# Minibinder mutations against Symbiodinium NSFL1 cofactor p47

The target was NSFL1 cofactor p47 from Symbiodinium.

Target sequence: MVRFLYAGFPALFLAEVARCTDSVAFARAVDATKPKTKIQIRFHDGTRKAQEFNEDHTVGDLRAFCAQCVGGQAMTIMGGFPPKPIADDQLTLKDAGLLNAAVTVKPA

Starting binder: SIEKEMKEKAKGFVAMIDDEEDFEDSKEDIKEIFEIMLKNNGVDGEELIEKVIKEMRKMVREKERRRRS

Predicted starting complex, target first:
């Protein structure tokens, strides 16, 4: 413990904590008083994450979360069944048909 | 019907699952999603969830066998 603190960098900076949780990537934090949904996200490396959103969050909010998970790399989000690229960031997750859904994130 | 909707979502989840180990790792998250769907429709459907989970497991096993054979 002491050597992490004394080495002059927090052990928790950038590399260890995959901060694909909580409100860090969102323009608006998840509001527990509003209807919630859960989206399963599969990344190119096979990693899966299930992340909660509100139903009135937008595709842009989903894209921002995914972008944080891939470290800002260019990506395409494939949603729906059959999967299609999702493009309109202004749609709510409800209007985009992504409530309780699975999406795939691919390199752009 | 809600059962039909759950089965459609199940097909989408299976499309993203590679093998049975993959399914078991994601199973609890999928159950939670189904629970949200049932709660939103006012249905108490623990048995329905387990039925759909069993069907998903069969679909994953069949998908895995086709790939390996």
């Amino acid at each position: 413990m002491v050597r992490f603190l004394y080495a002059g960098f927090p052990a928790l900076f950038l590399a260890e904590v995959a901060r694909c949780t909580d409100s860090v990537a969102f323009a608006r934090a998840v509001d527990a008083t509003k209807p919630k949904t859960k989206i399963q996200i599969r990344f190119h490396d096979g990693t899966r994450k299930a992340q909660e959103f509100n139903e009135d969050h937008t595709v842009g909010d989903l894209r921002a979360f995914c972008a944080q998970c891939v470290g800002g790399q260019a990506m395409t989000i494939m949603g729906g069944f059959p999967p299609k690229p999702i493009a309109d960031d202004q749609l709510t997750l409800k209007d985009a048909g992504l409530l309780n859904a699975a999406v795939t994130v691919k390199p752009a | 019907s809600i059962e039909k909707e759950m089965k459609e979502k199940a097909k989408g989840f299976v499309a993203m699952i590679d093998d049975e180990e993959d399914f078991e790792d994601s199973k609890e998250d999928i159950k939670e999603i189904f629970e949200i769907m049932l709660k939103n429709n006012g249905v108490d459907g623990e048995e329905l969830i387990e039925k759909v989970i069993k069907e998903m497991r069969k679909m994953v096993r069949e998908k895995e066998r086709r790939r390996r054979s």

All structures and binding effects described here were computed, not measured.

## Binder helix 2 along the target's strands

Step 1 introduced I36V in helix 2, where the binder's Ile36 only grazed target Lys36, Lys38 and Asn100. Predicted affinity rose sharply, and the variant became the incumbent. Valine packed against target Thr37, while binder Ser26 gained hydrogen bonds to target Gln40, Arg42 and Arg48, although binder Asp18 lost its Arg42 salt bridge. The smaller side chain may have let the helix settle better against the strands.

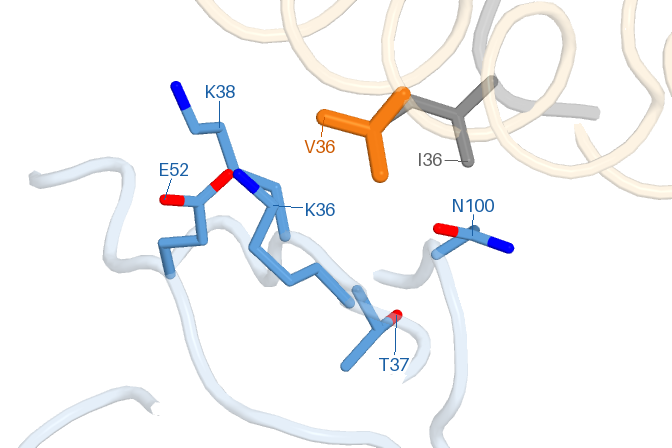
I36V beside target Lys36, Thr37, Lys38 and Asn100, with the old side chain gray, the new one orange and target residues blue. Dashes in these pictures mark polar contacts in a single prediction; only those that persist from model to model count as bonds in the text.

Step 2 combined A15V and V36K. Binder Ala15 had brushed target Phe81, and Val36 had rested on target Thr37. Predicted binding was far weaker, with no reliable pose. A lysine facing the target's lysines could have been repelled, but crowding at position 15 was also possible.

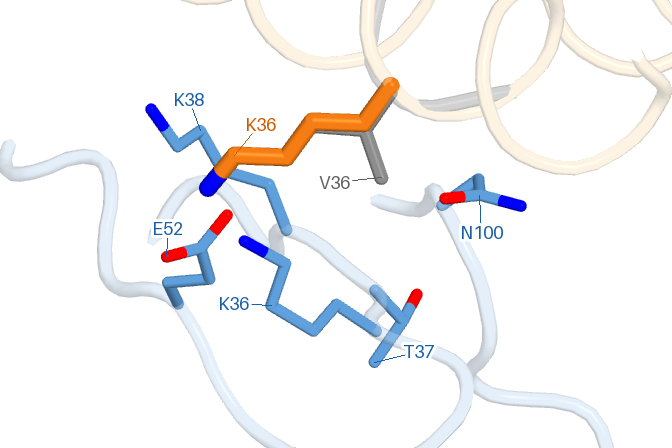
V36K overlaid on the earlier pose, near target Lys36, Thr37 and Lys38.

In step 3, S26E replaced the serine hydrogen-bonded to target Gln40, Arg42 and Arg48. The variant underperformed badly in silico. Glutamate kept the Gln40 bond and formed salt bridges with both arginines, but binder Asp22 lost its bridge to Arg42, suggesting that the neighboring acids competed.

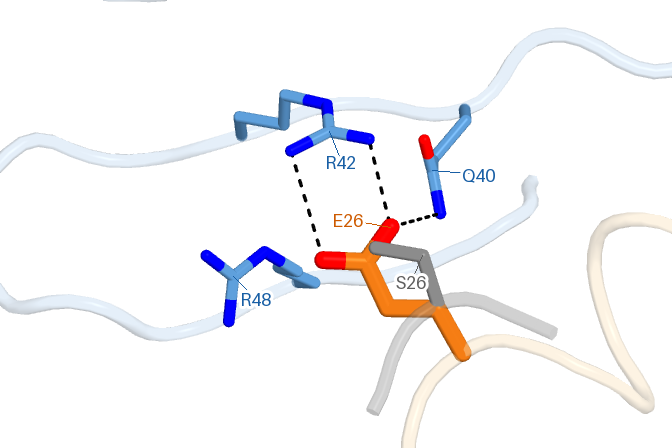
S26E with target Gln40, Arg42 and Arg48.

Step 4 made N40M at a binder asparagine that hydrogen-bonded to the backbone of target Lys36. Predicted affinity fell steeply, and the binder could not be placed confidently. Methionine has no side-chain amide, so it probably removed a polar anchor.

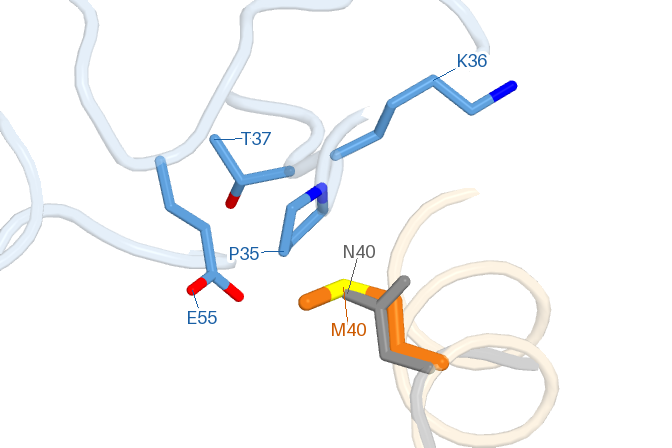
N40M superimposed on the earlier pose, near target Pro35, Lys36 and Thr37.

## Around target Gln40, Asn100 and Lys38

Step 5 paired F13H with D29I. Binder Phe13 had packed against target Ala101 and Ala102, while Asp29 had hydrogen-bonded to target Gln40 and lain against Ala50. Predicted binding was stronger, and both mutations entered the incumbent. Histidine retained the alanine contacts and added hydrogen bonds to Gln40 and the Asn100 backbone. Isoleucine spread across target Gln40, Arg48, Lys49 and Ala50, plausibly because the carbon-rich parts of these residues suited a nonpolar partner. Either mutation could have supplied the gain.

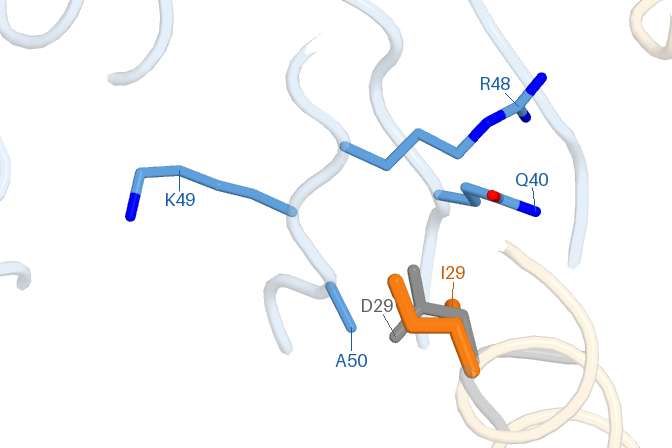
D29I with target Gln40, Arg48, Lys49 and Ala50.

S26H and I33W came together in step 6. Binder Ser26 now leaned on target Arg48, and Ile33 on target Lys38, Gln40 and Asn100. The pair fared far worse in silico and yielded no dependable pose. Either ring may have been too bulky for the space between helix and strands.

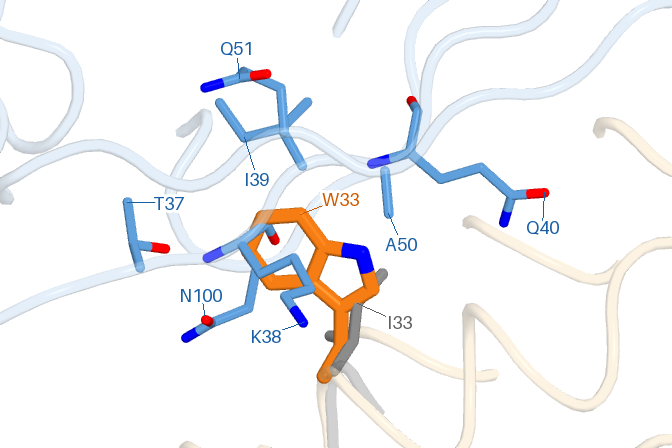
I33W overlaid on the earlier pose, near target Lys38, Gln40 and Asn100.

Step 7 tested K9H and E32D, where binder Lys9 had hydrogen-bonded to the backbone of target Leu99 and Glu32 had formed a salt bridge with target Lys38. A large fall in predicted affinity followed. Histidine preserved the backbone bond and added packing on Asn100, whereas aspartate scarcely reached Lys38. The shortened acid was the likelier cause, though it was not tested alone.

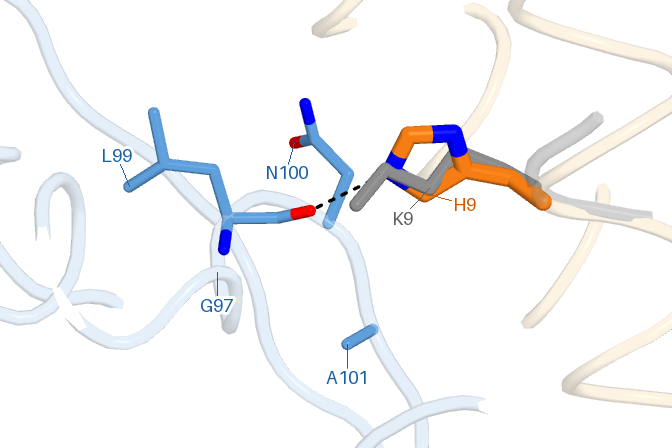
K9H with target Gly97, Leu99, Asn100 and Ala101.

## The target's arginine pair and the surrounding surface

In step 8, D22Q neutralized the binder aspartate that bridged target Arg42 and Arg48. Predicted affinity was essentially unchanged, and the incumbent stayed. Glutamine kept a hydrogen bond to Arg48, suggesting that charge was dispensable here.

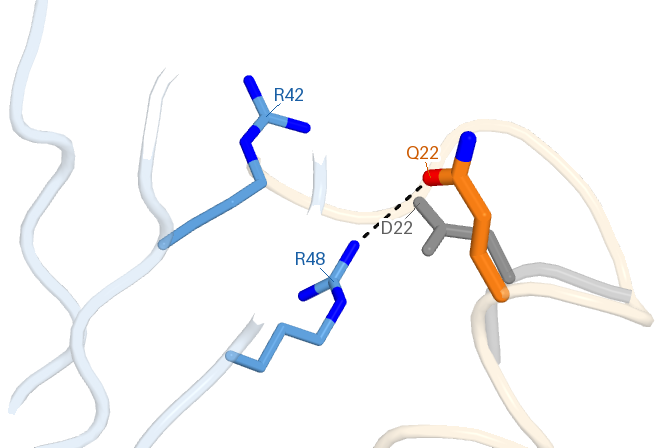
D22Q with target Arg42 and Arg48.

Step 9 altered the same bridging aspartate with D22N and added I30F, where binder Ile30 lightly touched target Gln40. Predicted binding weakened greatly. Asparagine hydrogen-bonded to Arg48, phenylalanine remained marginal to the interface, and binder Ser26 lost its packing on Arg48. Since glutamine had been tolerated, the added ring or asparagine's shorter reach seemed more likely responsible than the lost charge.

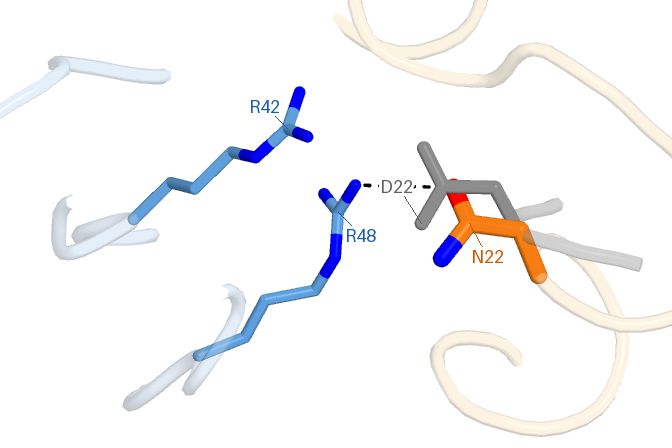
D22N with target Arg42 and Arg48.

Step 10 brought D18E and E32H. Binder Asp18, in the loop between the helices, had regained its salt bridge to target Arg42, and Glu32 bridged target Lys38. The variant markedly underperformed in silico. Both replacements made only glancing contact, and binder Met16 and Ile29 lost interactions with target Arg48. Losing either bridge may have loosened the fit.

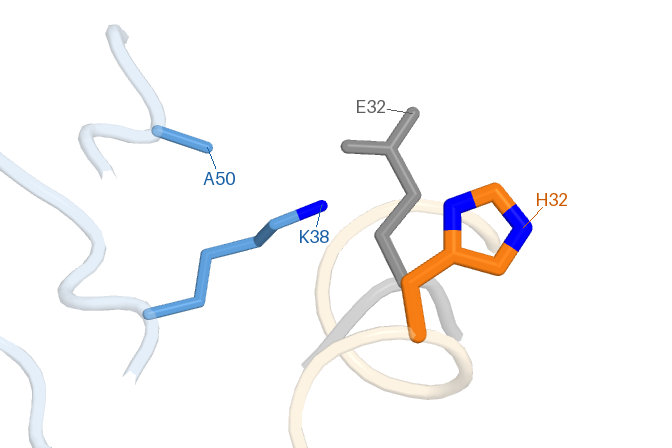
E32H with target Lys38 and Ala50.

In step 11, D22E lengthened the binder acid facing target Arg42 and Arg48. Predicted binding held level, so the mutation was not adopted. Glutamate kept both salt bridges, presumably because the flexible arginines accommodated its length.

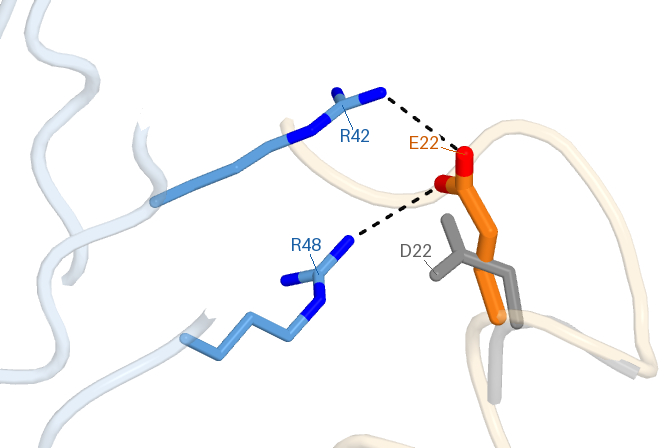
D22E with target Arg42 and Arg48.

Step 12 joined A15I to D18E, with binder Ala15 now packed against target Phe81 and Asp18 paired with target Arg42. Predicted affinity dropped sharply, leaving no trustworthy pose. Each position had now appeared in two heavily penalized pairs, consistent with limited room at 15 or a length requirement at 18.

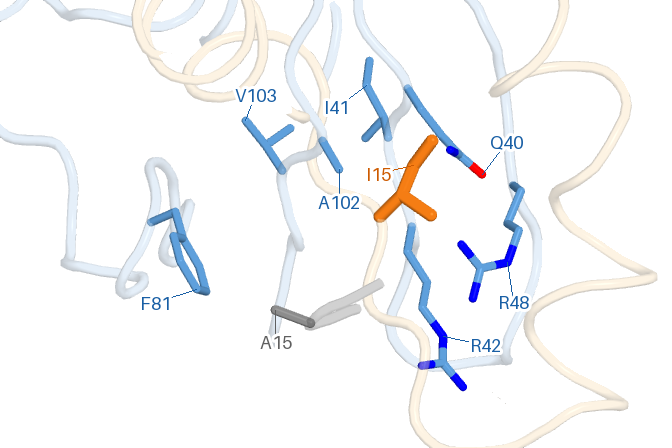
A15I superimposed on the earlier pose, near target Arg42, Phe81 and Ala102.

Step 13 applied K11F and I33L. Binder Lys11 had lain against target Phe81, and Ile33 against target Lys38, Gln40 and Asn100. Predicted binding was much weaker. Both replacements kept those contacts, and leucine also reached target Ile39, so the contacts did not explain the loss.

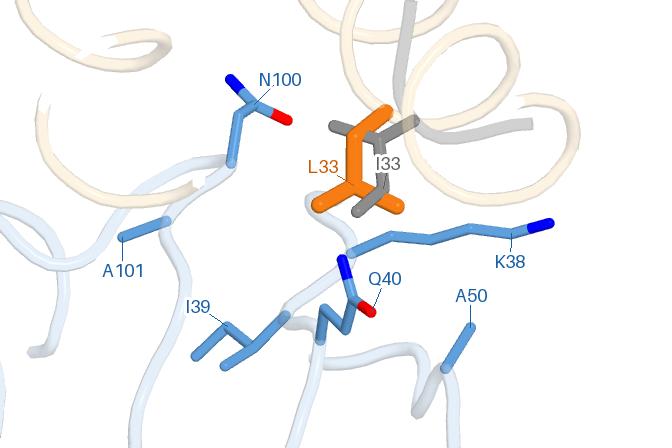
I33L with target Lys38, Ile39, Gln40 and Asn100.

Step 14 made S26D at the binder serine resting on target Arg48. Predicted affinity fell. Aspartate bridged both arginines and hydrogen-bonded to Gln40, but binder His13 lost its bond to Gln40, Met16 its backbone bond to Arg48, and Asp18 its bridge to Arg42. Like glutamate earlier, it appeared to gain partners at its neighbors' expense.

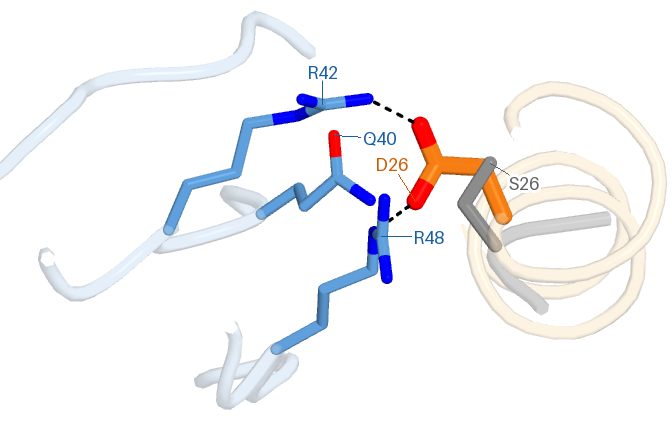
S26D with target Gln40, Arg42 and Arg48.

## Binder helix 1 and the target's loops

Step 15 combined K11L with the reversion H13F. Binder Lys11 had contacted target Phe81, while His13 had packed on target Ala101 and Ala102 and hydrogen-bonded to Gln40 and the Asn100 backbone. The variant underperformed in silico. Leucine made no lasting contact, and phenylalanine kept only the packing. This suggested a role for histidine's polar ring, although K11L confounded the comparison.

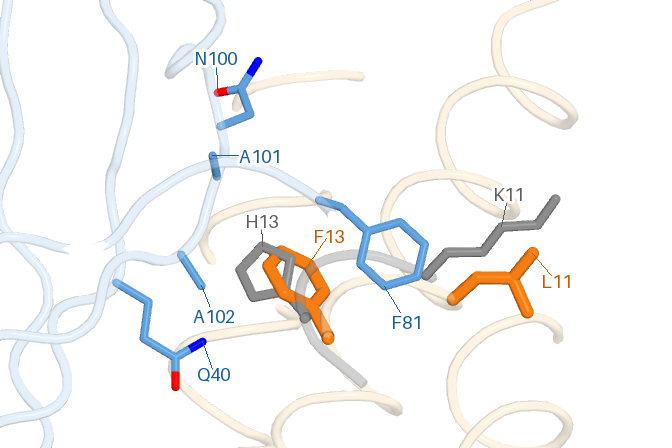
H13F and K11L with target Gln40, Phe81, Asn100, Ala101 and Ala102.

Step 16 introduced K9N and K39E. Binder Lys9 had bonded to the backbone of target Leu99, whereas Lys39, in helix 2, had no persistent partner. The pair outperformed the incumbent in silico and replaced it. Asparagine bonded to the Asn100 backbone, and glutamate just reached target Lys36. Binder His13 and Met16 took over from Lys11 against Phe81, while Ser26 replaced His13 as a hydrogen-bond partner of Gln40. This rearrangement may have helped, as may removing positive charge opposite a basic surface.

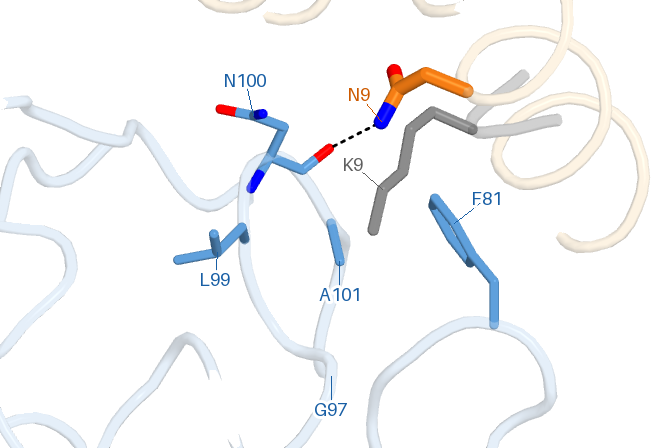
K9N with target Phe81, Leu99, Asn100 and Ala101.

Step 17 tested H13Y and V36E. Binder His13 had contacted target Phe81, Ala101 and the Asn100 backbone, and Val36 had packed along target Lys36, Thr37 and Lys38. Predicted binding was far weaker, and no convincing pose emerged. Tyrosine may have been too large, or glutamate a poor substitute for valine's compact packing despite the nearby lysines.

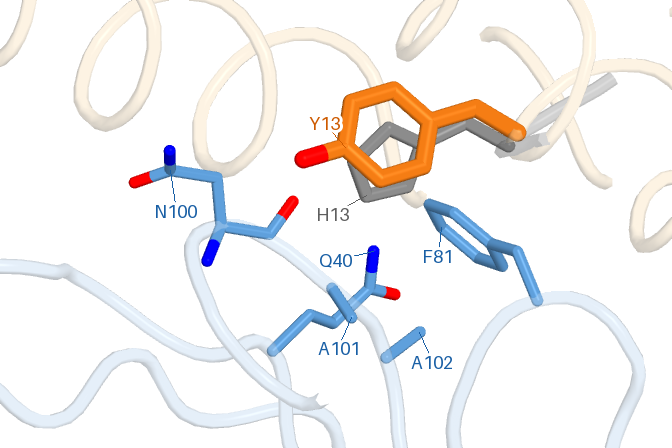
H13Y overlaid on the earlier pose, near target Phe81, Asn100 and Ala101.

## The interface as a whole

The best design was the incumbent from step 16, carrying K9N, F13H, D29I, I36V and K39E. It had a confidently modelled interface and far stronger predicted binding than the starting binder.

Final binder: SIEKEMKENAKGHVAMIDDEEDFEDSKEIIKEIFEVMLENNGVDGEELIEKVIKEMRKMVREKERRRRS

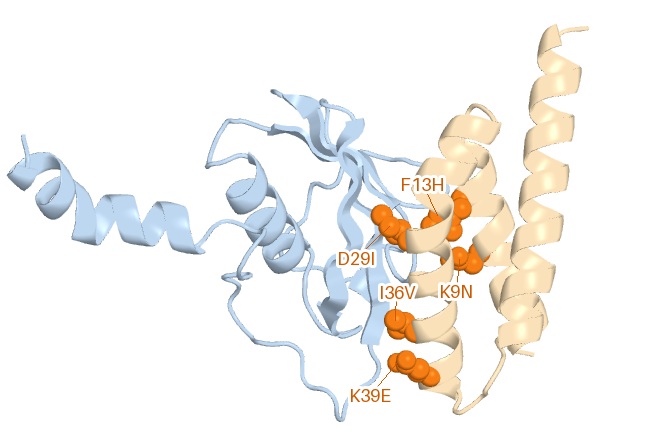
The final complex, with the target pale blue, the binder pale orange and the mutated side chains as orange spheres.

Along the target's strands, the predictions favored compact nonpolar side chains: binder Ile29 over target Gln40 and Arg48 to Ala50, Ile33 against Lys38 and Asn100, and Val36 along Lys36 to Lys38. Valine at 36 was the only gain isolated to a single mutation. At the target's loops, the preferred design used binder Asn9 and His13 to bond to the Asn100 backbone, with His13 and Met16 against Phe81.

The predictions also favored a small, neutral Ser26 facing target Gln40, Arg42 and Arg48, a long acid at 32 for target Lys38, and Asn40 for the target's Lys36 backbone. Binder position 22 accepted aspartate, glutamate or glutamine.

The clearest changes to avoid were an acid at binder position 26, despite its new salt bridges, and methionine at 40. On the weaker evidence of paired mutations, the predictions also disfavored enlarging Ala15 or Ile30, lengthening Asp18, replacing Lys11, His13, Glu32 or Ile33, and placing either charge at 36.